# Design review: an antibody Fv against FliT

The target is flagellar protein FliT from Cyanophyceae: MLTSAQTSQLQHCLELARDITQHQEAIAQFTHLRDAIVQDEAAKTLIDGIWAEVLAARRSAAFWQQLSDVEKDVSERLAQNHVQLQQNYLRLMQEM

The starting Fv, with VH and VL each numbered sequentially: VH: EVQLVESGGGLVQPGGSLRLSCAASGYTFSDYFDHWVRQAPGKGLEWIGGIIPVRGRTIFSPKFKGRFTISADTSKNTAYLQMNSLRAEDTAVYYCARNLPDGYIPYWGQGTLVTVSS VL: DIQMTQSPSSLSASVGDRVTITCRASSSVSYDLVHWYQQKPGKAPKLLIYSNSILESGVPSRFSGSRSGTDFTLTISSLQPEDFATYYCQQGNLLATFGQGTKVEIK

In silico complex, binder last:
């Protein structure tokens, strides 16, 4: 069973993982926690591999969010152009 | 162990066109981003743009939008850079590169030289 | 968009010297991560450090990276003969931006 302190340290590692600017600290804190709990070298290797994949998944999520933000910005510009063309058309219709 | 090999470089006249290929081998990923980066002789690295092949999504540096087109063929694990209306200033070594969507670029090809000259 | 200003443009150093290269971002934005690449003449760039300070597999521990505000630093603690190369910083997940490069030459 994890101690209360170890559980808190794990939660801190998970919080660090959610912030991709903090992944170096996430690695350092997780390594410290791992060394306190796990003695078997094969188990350490396995756990490190899983942690690396958790951190990579967080960076991948940030990449896809950035792509989505770019797509949203393009869509908003096209919508603004369409509104302007509609307003121009309505003004011409009134002058006829 | 991803390996990238560019091809299709060579000498071309101003105003001409050229298509570069980037063939990938080794482990195949479903979510990857293929980049094109160029380097004029004695100059720094300049990002052109990239593609996410499984989604068909291209993204360009604002400088290059218009004359260059990026495409991919996932069945051949190959990305392409189509260059049109070439100018002398487009003379460079052209690299392809690949990342998983992590934001850094661990895999690079060896480059292919494009020379635009009369 | 974000510009990366790299300094110095070149430097001369001897084997064993400590070398520091700085890259400055034009502004602080959400993804304040910088990656460092080494390029030897006639070769493709090679990733050294990602996410400011994490060493790529197989990169010697004499390479280190750090950040202070919008300043990002690559340090080589004891320069070796194989380290004479040009070094580039890069920011951005999607829209990559490279610094101009720093050429490290033998004194």

Every structure and every effect on binding described here comes from computation, not experiment.

## 1. VH Pro101Ile + VH Asp102Thr

In CDR-H3, Pro101 rests on target Phe63 and Trp64 and forms a backbone hydrogen bond with target Ser60, while Asp102 grazes target Ala56, Arg59 and Ser60. The mutant is predicted to engage FliT less tightly than the reference, the best design so far, and is dropped. It yields no reliable pose; losing proline may loosen the loop.

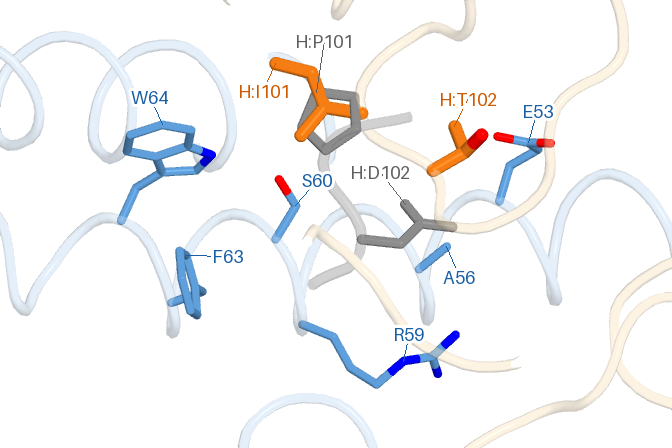
VH Pro101Ile + Asp102Thr near target Arg59, Ser60, Phe63 and Trp64, with old side chains gray, new ones orange and target residues blue. Here and below, any dashes link polar atoms that lie close in one sampled model; the text goes by what most predictions agree on, which may be fewer bonds.

## 2. VL Tyr31Phe + VL Ile54Thr

Tyr31 in CDR-L1 touches target Ile20, and Ile54 in CDR-L2 meets target His23 and Ile27. With these swaps, the Fv is expected to bind more loosely, so the reference stands. The pose is uncertain, but smaller, polar threonine may cover Ile27 poorly.

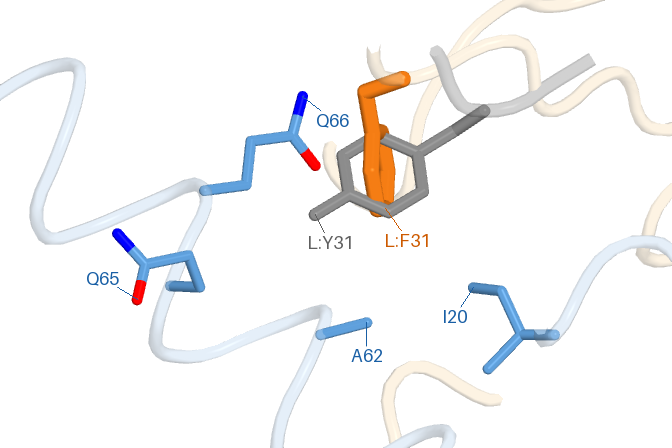
VL Tyr31Phe near target Ile20, Ala62 and Gln66.

## 3. VL Tyr31Phe + VL Leu33Ile

Both CDR-L1 residues contact target Ile20, and Leu33 also meets target Thr21. The computed verdict is roughly neutral for binding, and the reference stays. In a shifted pose, Phe31 adds target Ala62 and Gln66, while Ile33 keeps leucine's partners. Phenylalanine's tolerance here points toward Ile54Thr as the previous mutant's problem.

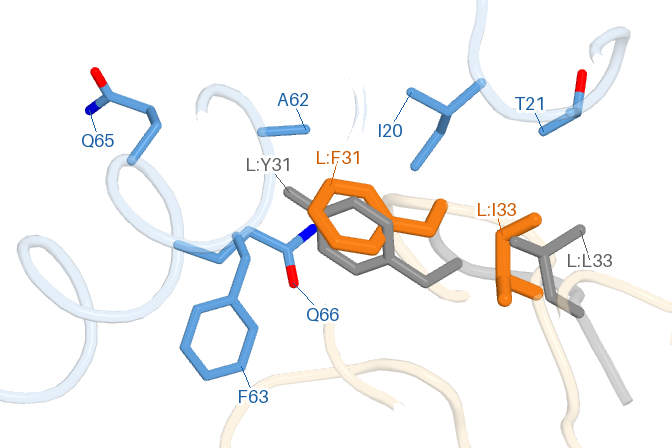
VL Tyr31Phe + Leu33Ile near target Ile20, Thr21, Ala62 and Gln66.

## 4. VH Phe33Tyr + VL Tyr31Ser

Phe33 in CDR-H1 lies against target Phe63, and Tyr31 against target Ile20. This mutant should bind more avidly, by prediction, and becomes the reference. Tyr33 retains Phe63, Ser31 makes no lasting contact, and VL Asn93 reaches Phe63 as the pose shifts. Removing the VL ring may let the Fv settle better, though neither swap is tested alone.

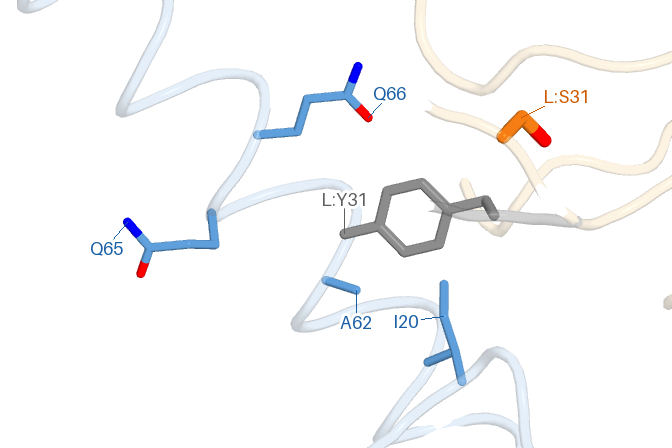
VL Tyr31Ser near target Ile20, Ala62 and Gln66.

## 5. VL Val34Leu + VL Leu95Arg

Neither Val34 in CDR-L1 nor Leu95 in CDR-L3 touches FliT consistently. The pair is predicted to be strongly affinity-reducing and is discarded. No dependable pose emerges, and the contacts offer no explanation.

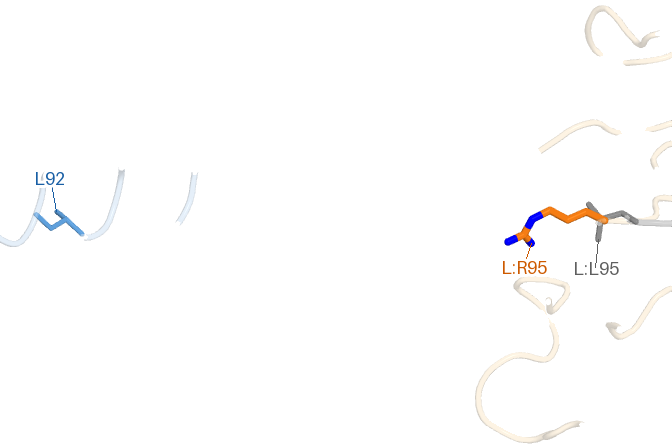
VL Leu95Arg near target Leu92.

## 6. VH Asp31Val + VH Pro101Lys

Asp31 in CDR-H1 leans on target Trp64, and Pro101 on target Phe63 and Trp64. Predicted binding is sharply down, so neither swap is kept. The pose is unresolved, but flexible, charged lysine seems a poor substitute for proline against aromatic rings.

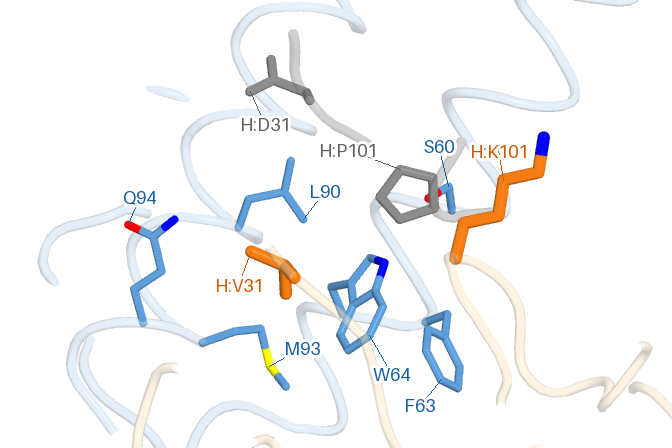
VH Pro101Lys + Asp31Val near target Ser60, Phe63 and Trp64.

## 7. VH Thr58Gly + VH Ile59Ala + VL Ser51Thr + VL Leu94Gly

In CDR-H2, Thr58 has no stable partner and Ile59 touches target Leu92. Ser51 brushes target Arg59, while Leu94 in CDR-L3 covers target Phe63, Gln66 and Leu67. The mutant is predicted to engage less tightly than the reference and is dropped.

The pose moves: Thr51 settles against Arg59 and Gly58 grazes target Glu71, but Ala59 loses contact and Gly94 only skims Phe63 and Leu67. VH Ile52 and VL Asn93 also leave Phe63. Lost hydrophobic packing probably outweighs the gains.

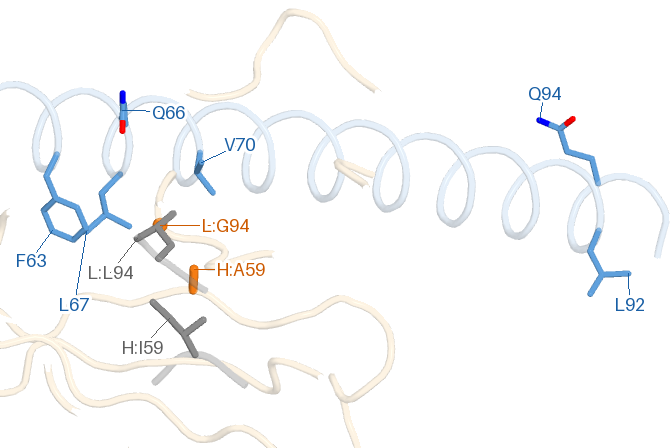
VL Leu94Gly + VH Ile59Ala near target Phe63, Gln66, Leu67 and Leu92.

## 8. VH Arg55Glu + VL Leu94Met

Arg55 in CDR-H2 lies on target Trp64, and Leu94 on target Phe63, Gln66 and Leu67. With both swapped, expected binding is far looser, and the reference holds. There is no trustworthy pose. Glutamate may suit the tryptophan ring less than arginine does, and methionine may fit less snugly than leucine.

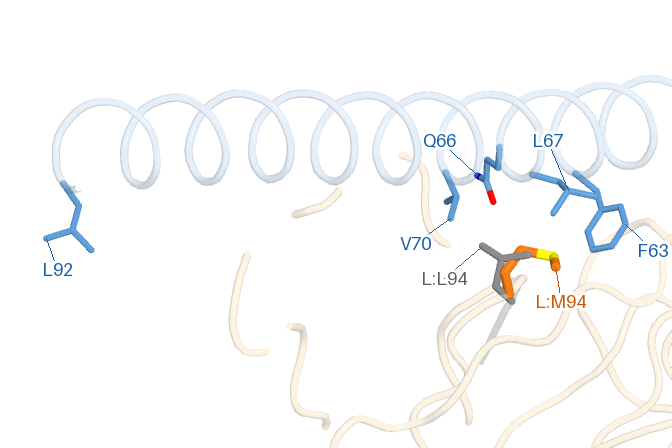
VL Leu94Met near target Phe63, Gln66 and Leu67.

## 9. VL Ser53Thr + VL Leu94Met

Ser53 in CDR-L2 grazes target Gln24, while Leu94 has the same partners as before. The computed verdict is strongly destabilizing for binding, and the pair is dropped. The pose is again uncertain. Methionine, shared with the previous mutant, is the likelier cause, although it is never isolated.

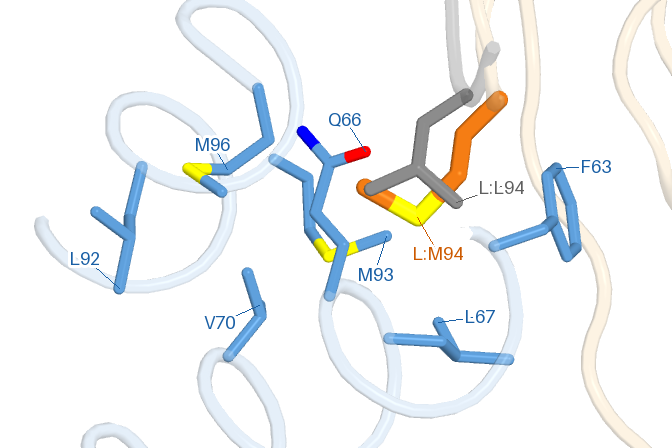
VL Leu94Met near target Phe63, Gln66, Leu67 and Val70.

## 10. VH Ile52Val + VH Arg57Thr

In CDR-H2, Ile52 contacts target Phe63 and Trp64, and Arg57 forms a salt bridge with target Glu71. The mutant is expected to bind more avidly and becomes the reference.

In the shifted pose, Val52 meets Trp64 and target Leu67, while Thr57 touches Leu67 and hydrogen-bonds to Glu71. VH Arg55 takes over the salt bridge and also reaches Leu67. Shorter side chains plausibly let the loop sit closer.

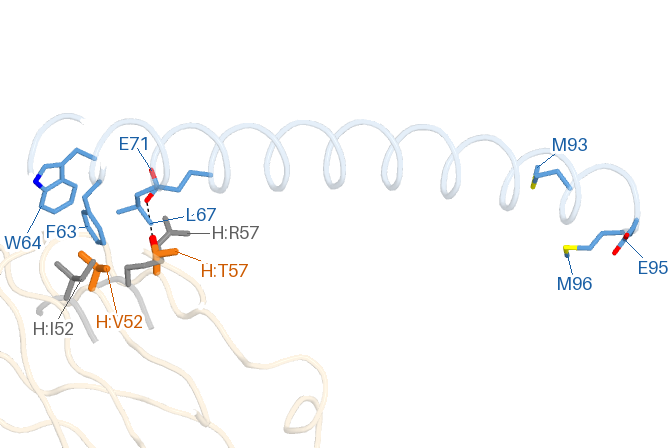
VH Ile52Val + Arg57Thr near target Phe63, Trp64, Leu67 and Glu71.

## 11. VH Asn99Gln + VH Gly103Leu + VL Ser30Lys + VL Ala96Pro

None of these residues, in CDR-H3, CDR-L1 and CDR-L3, contacts FliT steadily. The set is predicted to be affinity-enhancing and becomes the reference.

Leu103 now nestles against target Ile20, Arg59 and Phe63. Gln99 brushes Phe63, Lys30 brushes target Thr21, and Pro96 has no regular partner. VH Ile59 gains target Val70, and VH Pro101 a backbone hydrogen bond to target Ser60. Leucine filling a largely nonpolar gap is an attractive explanation, but the swaps cannot be separated.

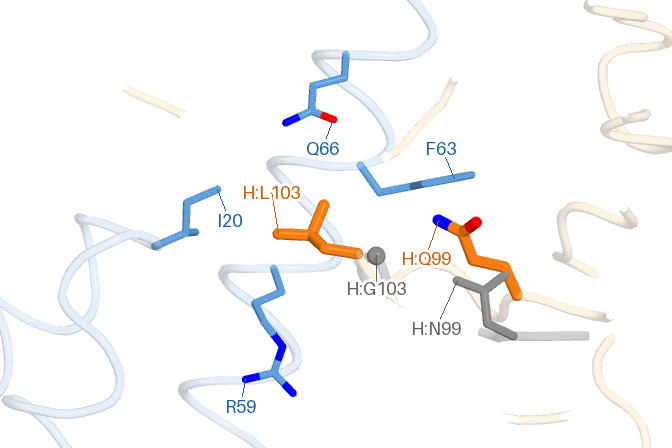
VH Gly103Leu + Asn99Gln near target Ile20, Arg59 and Phe63.

## 12. VH Asp102Gln + VL Tyr50Asp

Asp102 now forms a salt bridge with target Arg59, which framework Tyr50 only brushes. Modelled binding is down, so the reference stays. Gln102 touches target Ala56 and trades the salt bridge for a backbone hydrogen bond, Asp50 finds no partner, and VH Leu103 leaves target Ile20. Losing the charge pair probably contributes.

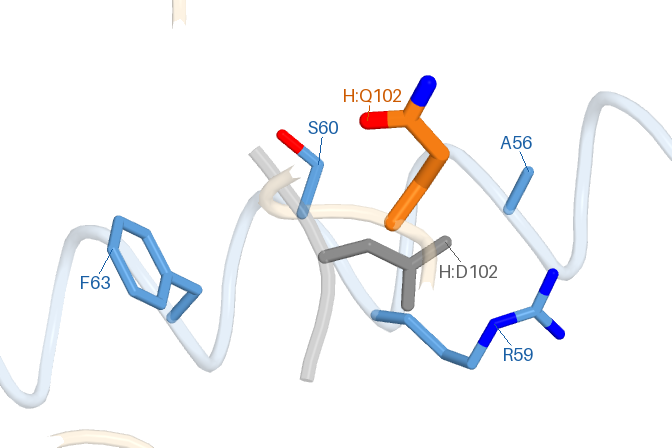
VH Asp102Gln near target Ala56, Arg59 and Ser60.

## 13. VL Leu33Ile + VL Tyr50Arg

Leu33 sits on target Ile20 and Thr21, and Tyr50 skims target Arg59. The mutant is predicted to engage far less tightly than the reference and is dropped. No credible pose results. Since Leu33Ile was tolerated earlier, suspicion falls on Arg50, which could repel Arg59 or disturb the framework.

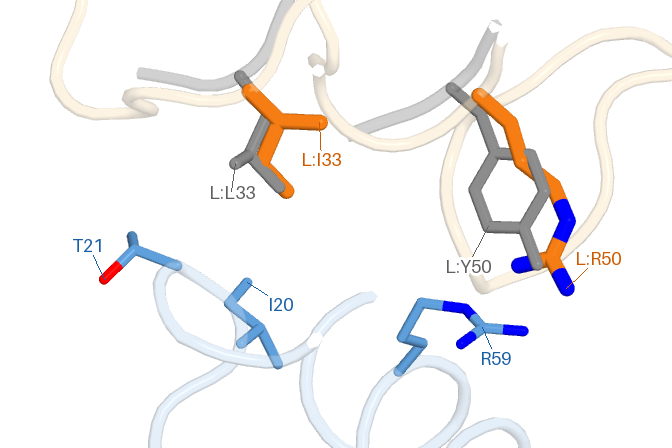
VL Leu33Ile + Tyr50Arg, overlaid on the earlier design's pose, near target Ile20, Thr21 and Arg59.

## 14. VH Asp31Glu + VH Val54Leu + VL Tyr50Arg + VL Leu94Ile

Asp31 and Val54 touch target Trp64, Tyr50 skims target Arg59, and Leu94 spans target Phe63, Gln66, Leu67 and Val70. With these swaps, expected binding is much looser, and none is kept. The pose is unreliable. Arg50 is again suspect, though crowding at Trp64 or isoleucine's different branching could also matter.

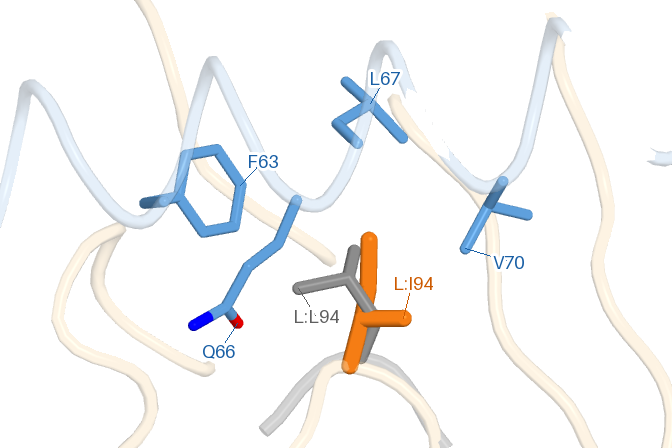
VL Leu94Ile, overlaid on the earlier design's pose, near target Phe63, Gln66, Leu67 and Val70.

## 15. VH Arg55Ser + VL Ile54Tyr

Arg55 lies across target Trp64 and Leu67 and pairs with target Glu71, while Ile54 contacts target His23, Gln24 and Ile27. The computed verdict is strongly destabilizing for binding, so the reference holds. Ser55 offers only a hydrogen bond to Glu71, and Tyr54 retains only Ile27. Serine lacks arginine's reach and charge, and tyrosine may be too bulky.

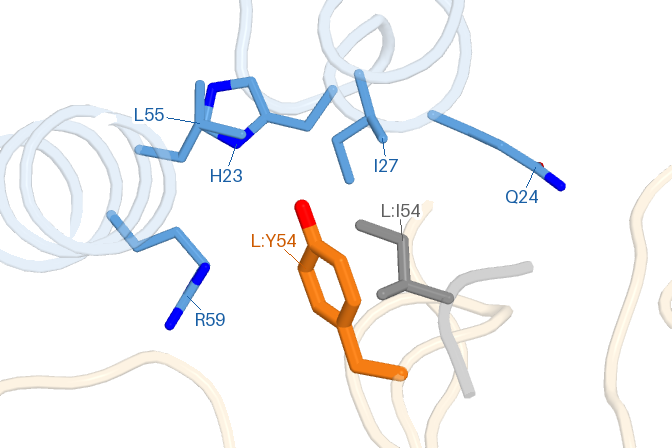
VL Ile54Tyr near target His23, Gln24 and Ile27.

## 16. VH Ser30Thr + VL Asp32Leu

Neither Ser30 in CDR-H1 nor Asp32 in CDR-L1 has a steady target partner. The mutant is expected to bind more avidly and becomes the reference. The new residues also make no lasting contact, so any benefit is presumably indirect. VH Gln99 settles onto target Phe63 and VH Leu103 gains target Ala62, while VH Thr57 leaves target Leu67.

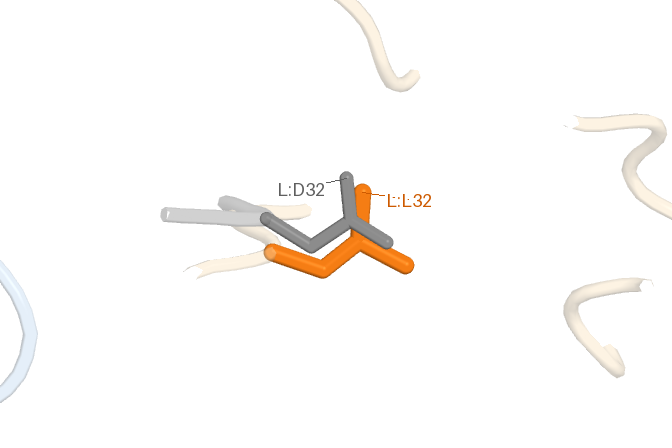
VL Asp32Leu, with no target residue close enough to be drawn.

## 17. VH Arg55Thr + VH Leu103Glu + VL Ser31Pro + VL Ser53Val

Arg55 engages target Trp64, Leu67, Ser68 and Glu71, and Leu103 touches target Ile20, Arg59, Ala62 and Phe63. Ser31 and Ser53 graze target Thr21 and Gln24, respectively. The set is predicted to be strongly affinity-reducing and is discarded. The pose is undetermined, but losing arginine's salt bridge and burying glutamate among nonpolar residues are both plausible costs.

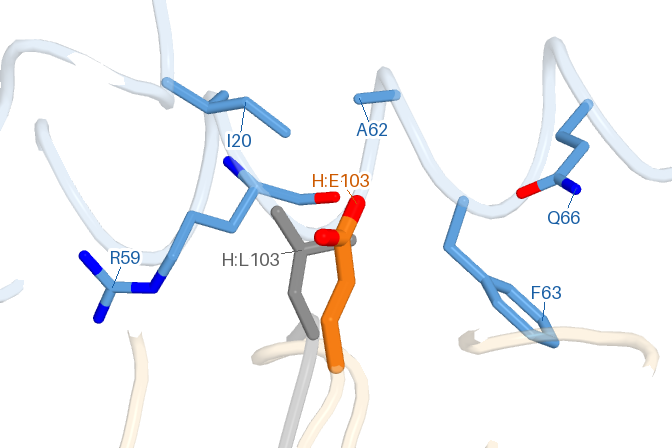
VH Leu103Glu near target Ile20, Arg59, Ala62 and Phe63.

## The best design

The best design is mutant 16, which also carries the swaps of mutants 4, 10 and 11. Its interface is modelled with confidence, and its predicted binding is far stronger than the starting Fv's.

Its sequence is: VH: EVQLVESGGGLVQPGGSLRLSCAASGYTFTDYYDHWVRQAPGKGLEWIGGIVPVRGTTIFSPKFKGRFTISADTSKNTAYLQMNSLRAEDTAVYYCARQLPDLYIPYWGQGTLVTVSS VL: DIQMTQSPSSLSASVGDRVTITCRASSSVKSLLVHWYQQKPGKAPKLLIYSNSILESGVPSRFSGSRSGTDFTLTISSLQPEDFATYYCQQGNLLPTFGQGTKVEIK

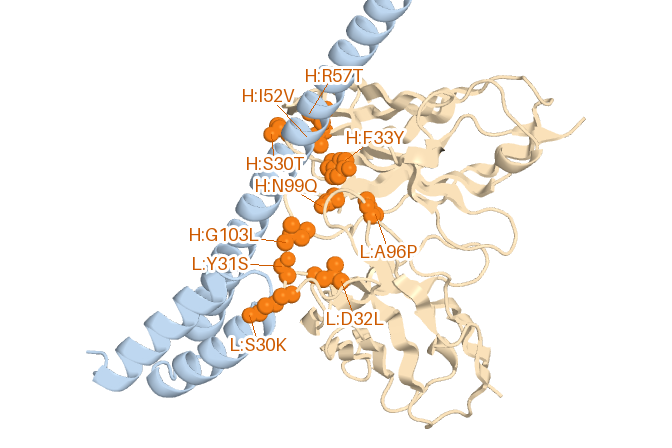
The final complex, with the target pale blue, the binder pale orange and side chains that differ from the start as orange spheres.

## What FliT wants from a binder

The predictions favor close packing on the target helix bearing Phe63, Trp64 and Leu67. VH Tyr33, Pro101 and Leu103 and VL Leu94 surround Phe63 with rings and aliphatic side chains. Compact valines at VH 52 and 54 meet target Leu67 and Trp64, respectively, and VH Asp31 also rests on Trp64. Nearby, target Ile20 and Ile27 suit medium-sized aliphatic residues at VL 33 and 54.

Complementary charges flank this core: VH Asp102 pairs with target Arg59, and VH Arg55 with target Glu71. VH Thr57 and VL Asn93 add hydrogen bonds to target Glu71 and Gln66. Framework VH Lys65 sits near target Arg77, a possible repulsion that remains untested.

The predictions disfavor replacing VH Arg55, Pro101 or Asp102, or VL Tyr50, Ile54 or Leu94, and putting charge at VH 103. Because every mutant combines swaps, these preferences are inferences rather than isolated effects.